# Mutating a minibinder against A8XHQ1

The target was the protein with UniProt accession A8XHQ1, possibly one domain of it: MVQIWQMEPYPCGDPRLPHHLFPPKKITPDELSKRTGTLYWKLDTLDQVALAKRLTTLKLEHNFKKEDIFTLDAETTANFDDKIEELFEESSVPFEQARMIIEGSAYYDVEDKNGQWVRIFCEYGDLILIPSNTCFRFTTTPKNFVKMRRFYKEEEGN

The starting design was an 87-residue minibinder: SKTYRITIRFEIDSPLELLEKAELFLIKLAEIAREHGLTIRVEIRVTEDGKITIRFEIEGLSEEVAREIAELIREYFPDAEITIRKE

Predicted structure:
């Protein structure tokens, strides 16, 4: 089951730590969608028809026409610490974004309608879709490694 | 009985565009199967030369549904091997 939690309001220190409330407040994918519009699927990589159908449906419904492989790895990525800091800056884009985790792990934070942040712990087989104009942040976990497929509507959406 | 079995084989090179085409075909095929209460068995294999082969088996088809599926296959994969057996 995917782990999604309410973030503490003023997270201090290393963004790669969990930063959940005390006690932790877990959030369901339905609650994530209602609060942020962010959608989640767990893909069964052993069922190739279901996987192909899910990805094809996603691409058709959202007009995704291009994809790439994005890798962030403390052992091989030049200036990893600087890139992690940059990627954790709040961002918003005028288009939908989809990400599928194929190796390692990462955190995606999304801001809801009330200015509260929700953290999604993304691992192998997790697929998320972040709506346009939604504030988000990205970091790895303490493992400092993630590889993911990223889906774009246009080449400019890189 | 008046039922048919269709076995469909086609070969897809690894390029992303060809995979997308196969995925679109799978969605339309699943819609037809759902409308007629059919079960589709799917096998996906990697051949010795590194190509991806997808094989479908569909049983219990009426002649009308078999024609509908054959037309869909010809639309998406004109070079696919199609075997139709009357049961």
């Amino acid at each position: 089951m995917v782990q999604i939690w309410q973030m503490e309001p003023y997270p201090c220190g290393d963004p790669r730590l969990p930063h959940h409330l005390f006690p932790p407040k877990k959030i369901t994918p339905d609650e994530l969608s209602k609060r942020t519009g962010t959608l989640y699927w767990k893909l069964d990589t052993l069922d190739q028809v279901a996987l192909a159908k899910r990805l094809t449906t996603l691409k058709l419904e959202h007009n995704f026409k291009k994809e790439d492989i994005f890798t962030l790895d403390a052992e091989t990525t030049a200036n990893f610490d600087d890139k992690i800091e940059e990627l954790f800056e709040e961002s918003s884009v005028p288009f939908e974004q989809a990400r599928m985790i194929i190796e390692g792990s990462a955190y995606y934070d999304v801001e809801d309608k009330n200015g509260q942040w929700v953290r999604i712990f993304c691992e192998y087989g997790d697929l998320i879709l972040i709506p346009s104009n939604t504030c988000f942040r990205f970091t790895t976990t303490p493992k400092n490694f993630v590889k993911m497929r990223r889906f774009y509507k246009e080449e400019e959406g890189n | 009985s008046k039922t048919y079995r269709i076995t469909i084989r086609f070969e897809i090179d690894s390029p992303l565009e060809l995979l997308e085409k196969a995925e679109l075909f799978l969605i339309k095929l699943a819609e037809i199967a759902r409308e007629h209460g059919l079960t589709i068995r799917v096998e996906i294999r990697v051949t010795e030369d590194g190509k991806i082969t997808i094989r479908f088996e569909i049983e219990g088809l009426s002649e009308e549904v078999a024609r509908e599926i054959a037309e869909l296959i010809r639309e998406y994969f004109p070079d696919a091997e199609i075997t139709i057996r009357k049961e």

The site on the target included a helical stretch from Q48 to L60 and a strand from K65 to I69. It also took in the strand residues I102, E103, K147 and R149, and the loop residue Y124. All structures and changes in binding described here were computed, and none was checked by experiment.

Each candidate was made by mutating the best design so far. At first that was the starting design, which could not be placed reliably on the target.

## The binder's first helix and its strands

The first candidate, F10->I/L16->I/I82->V, left predicted binding as poor as before. It exchanged hydrophobic side chains in the binder's first strand, first helix and fourth strand for others that branch nearer the backbone. Neither version had a dependable position on the target, so there were no contacts to compare.

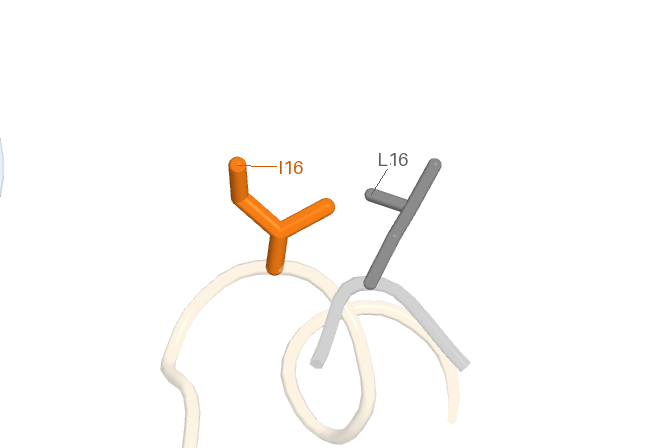
Close-up of L16->I, with the old side chain gray and the new one orange; target residues, blue when present, are too distant to be drawn. Here and below, any dashes link polar atoms that lie close in one sampled model; the description keeps to bonds found in a majority of the models.

With F10->I/I82->V/K86->V, predicted binding was also unchanged. The mutation at position 86 removed a positive charge from the fourth strand and introduced valine, which generally suits strands. The binder's placement remained uncertain, and the mutations were dropped.

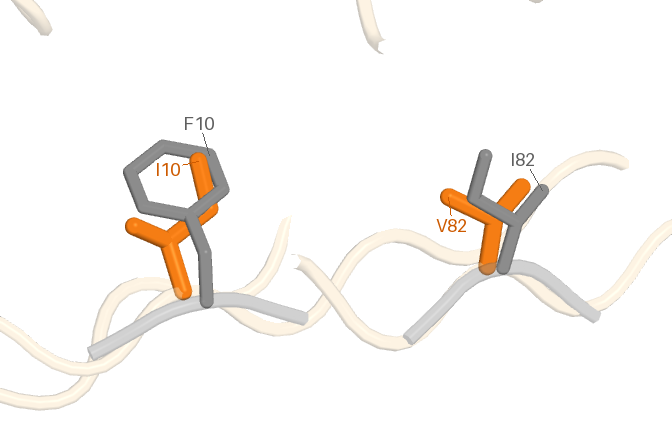
Close-up of F10->I/I82->V, with no target residue near enough to show.

I27->T made no difference to the modelled interaction. It put a smaller, more polar side chain in the first helix. With neither version reliably docked, the result said little about what this position might do in a formed interface.

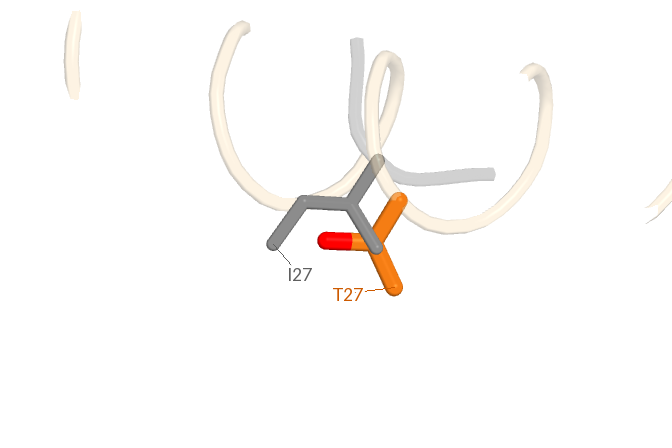
Close-up of I27->T, with no target residue within drawing range.

The candidate T7->E/T53->E was an equally poor predicted binder. Adding negative charge to the first and third strands did not settle the binder on the target, and the starting design remained the best design so far.

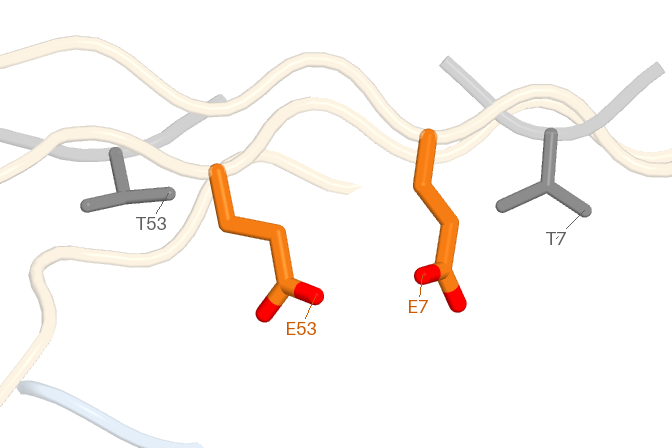
Close-up of T7->E/T53->E, without any nearby target residue.

## The strand pairing and its surroundings

L18->A/I40->F made predicted binding far stronger. The binder now had a defined position, with F40 in its second strand forming a backbone hydrogen bond to target I69 and resting against that residue. Such bonds are how strands from separate proteins join into a shared sheet. Binder A18, in the first helix, had no consistent contact with the target.

The contacts pointed to the aromatic ring as the useful change, although this candidate alone could not separate the mutations. Both were carried forward.

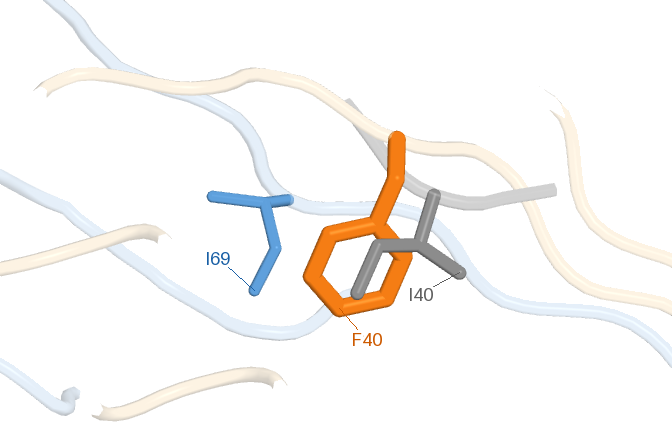
Close-up of I40->F beside target I69.

After A30->V/V46->E, predicted binding was probably weaker. In the binder's helix, A30 had grazed target I69 and R149, whereas V30 grazed N63. Position 46, in the second strand, made no lasting contact in either form.

Elsewhere, binder E20 lost its packing against target K53, while binder L24 and K28 lost their packing and hydrogen bond, respectively, with target Q48. The bulkier valine may have shifted the helix, but it was not tested alone. Neither mutation was kept.

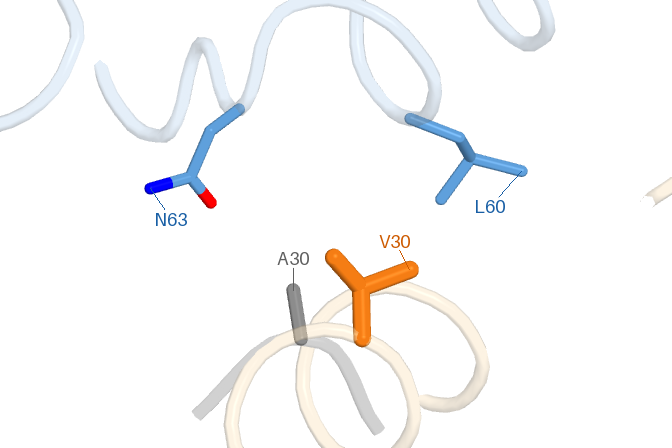
Close-up of A30->V with target L60 and N63.

The modelled interaction got stronger with T7->E/F10->I/T53->E. None of these strand positions touched the target consistently before or after, and the only gain was packing between binder K28 and target Q48. The contacts therefore did not explain the result well, and an indirect effect on the binder's fold was one possibility.

All three mutations had appeared in earlier candidates without benefit, which suggested that a useful change can go unnoticed until a binder has a defined position. This became the best design so far.

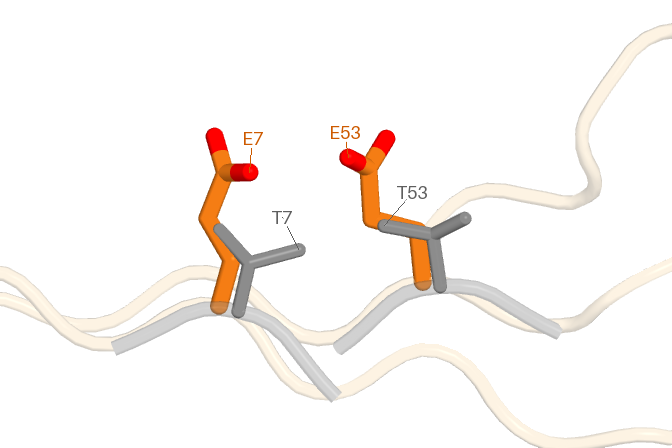
Close-up of T7->E/T53->E, with the target too far away to appear.

The reversion F40->I made predicted binding far weaker. Phenylalanine had lain against target I69, but with isoleucine the binder could no longer be placed reliably at all. Because A18 was still present, this candidate isolated position 40. The broader aromatic side chain probably helped to seat the strand, and F40 stayed.

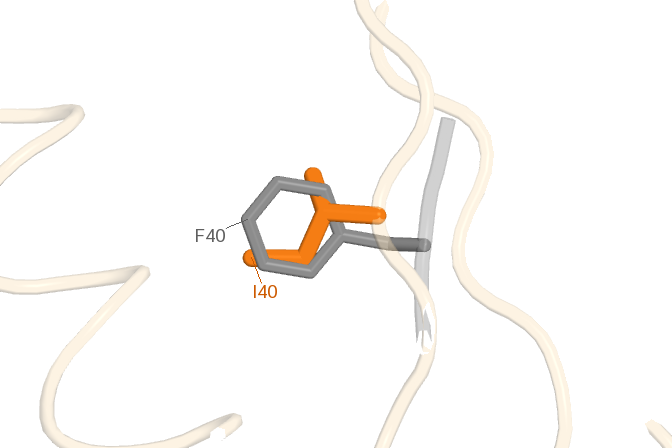
Close-up of F40->I, with no target residue close enough to draw.

F40->I/V46->E/I82->V was a poorer predicted binder than the best design so far. This time I40 kept both the backbone hydrogen bond and the packing with target I69, so isoleucine did not rule out strand pairing. Binder positions 46 and 82 had no stable target contacts.

Binder R41 traded its packing on target D68 for salt bridges with D68 and E155, and binder L19 gained a backbone hydrogen bond to target T56. Binder K28 stopped packing against target Q48. Extra polar contacts thus did not guarantee improvement, and it was unclear why the decline was milder than with F40->I alone. The candidate was set aside.

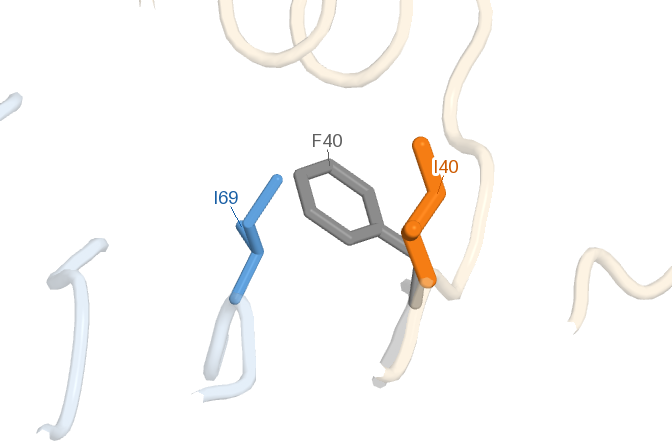
Close-up of F40->I next to target I69.

## The facing helices and the strand beside them

With E20->W/L24->T/F40->Y, predicted binding was greatly improved. Binder Y40 preserved the backbone bond and packing with target I69, added packing against E67 and D68, and formed hydrogen bonds to E67 and R149. Tyrosine plausibly suited this spot because it keeps the ring while adding a hydroxyl that can both donate and accept hydrogen bonds.

On the binder's helix, E20 had lain against target K53 and T56, whereas W20 covered A52 and K53. A broad ring can pack well on an alanine methyl group and the hydrocarbon part of lysine. Binder L24 had contacted target Q48 and A52, while the smaller T24 only brushed A52. Binder I44 also gained packing on target K65, although binder K28 and R41 lost some of theirs. All three mutations were carried forward, with the credit shared.

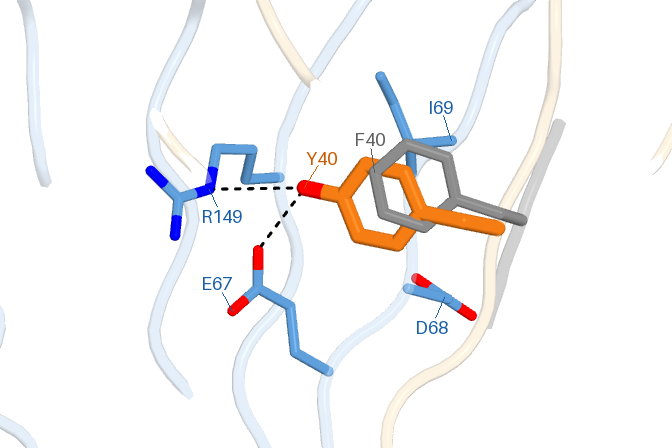
Close-up of F40->Y among target E67, D68, I69 and R149.

The modelled interaction got much weaker with W20->E/T24->L/A30->V. Binder E20 returned to target K53 and T56, L24 lay against Q48, V49 and A52, and V30 pressed on R149, which alanine had only grazed.

Although unmutated, binder Y40 lost its hydrogen bond to target R149 and its packing on E67 and D68. Valine may have disturbed the arrangement around the tyrosine. Gains elsewhere, including a salt bridge from binder R34 to target E103, did not compensate, and the candidate was dropped.

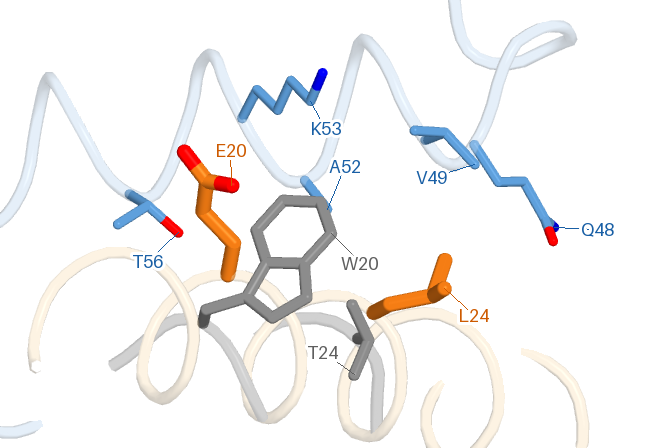
Close-up of W20->E/T24->L with target Q48, V49, A52, K53 and T56.

W20->E/T24->L alone reduced predicted binding. Binder E20 again met target K53 and T56, and L24 met Q48 and A52. Among other shifts, binder Y40 lost its hydrogen bond to target E67, and binder E43 came near the similarly charged target E154.

Since Y40 remained, the result supported keeping W20 and T24 as a pair, without showing which mattered more. The decline was smaller than in the previous candidate, suggesting that A30->V had carried its own cost.

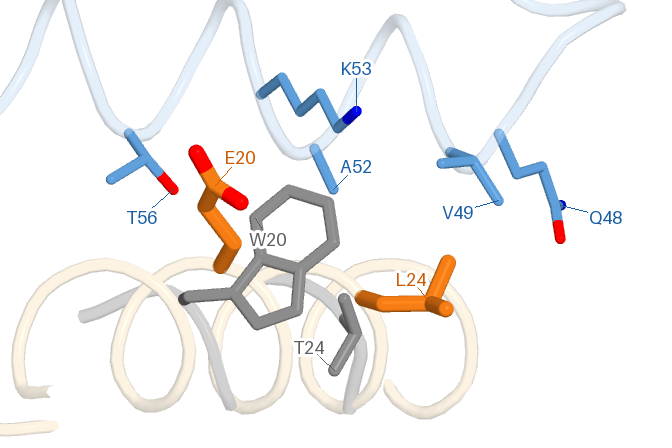
Close-up of W20->E/T24->L opposite target Q48, V49, A52, K53 and T56.

Y40->I/I54->Y gave a far poorer predicted binder. I40 retained the backbone bond and packing with target I69 but lacked tyrosine's contacts with E67, D68 and R149. Binder W20 also moved from target A52 toward T56, and binder K28 lost its hydrogen bond to target Q48.

Losing Y40 was the likeliest cause. However, position 54 in the third strand, which had no regular target contact in either form, could have affected the fold. Neither mutation was retained.

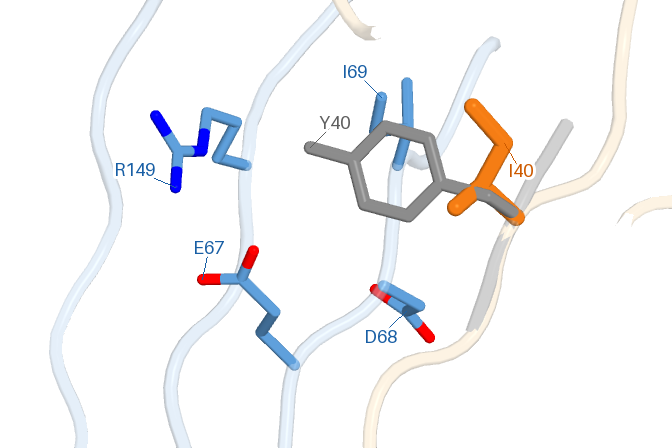
Close-up of Y40->I with target E67, D68, I69 and R149.

After W20->Y, predicted binding was essentially unchanged. Like tryptophan, binder Y20 rested on target A52 and K53, and it also reached T56. Either aromatic ring appeared able to cover this patch, and with no clear gain, W20 was kept.

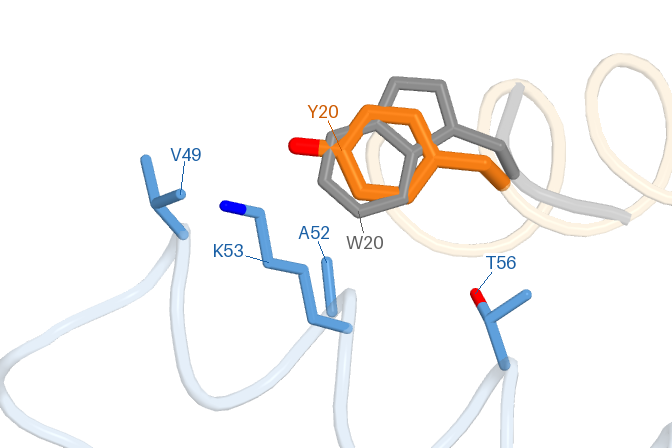
Close-up of W20->Y with target V49, A52, K53 and T56.

## The whole interface

The best design overall carried T7->E/F10->I/L18->A/E20->W/L24->T/I40->Y/T53->E. It had a confidently modelled interface and far stronger predicted binding than the start.

Its sequence was: SKTYRIEIRIEIDSPLEALWKAETFLIKLAEIAREHGLTYRVEIRVTEDGKIEIRFEIEGLSEEVAREIAELIREYFPDAEITIRKE

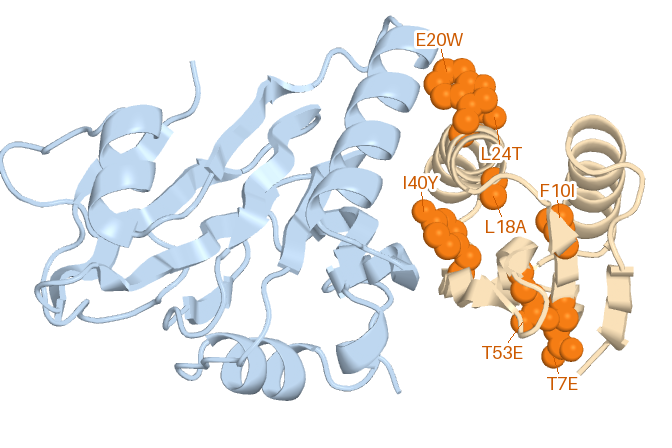
The final complex, with the target pale blue, the binder pale orange and the side chains that differ from the start as orange spheres.

The predictions favored a binder that paired a strand with the target and laid a helix alongside. The backbones of binder Y40, V42 and I44 bonded to target I69, E67 and K65, respectively. The clearest preference was for an aromatic side chain at position 40, where tyrosine also offered hydrogen bonds to target E67 and R149.

On the helix, the predictions favored tryptophan or tyrosine at position 20, over target A52 and K53, together with the small, polar T24. Hydrophobic binder residues lay nearby, with L19 on target L60 and I27 on Q48, L51 and A52. Binder E23 formed salt bridges with target K59 and R149 despite lying near E67. Binder K28 and E31 hydrogen-bonded to target Q48, and binder R34 reached target I102, E103 and Y124. These supporting contacts were not tested by mutation in a docked design.

Away from the interface, binder E7, I10 and E53 were favored as a group. The changes to avoid, according to the predictions, were isoleucine at position 40, a joint return to E20 and L24, and probably valine in place of the small A30 beside target R149.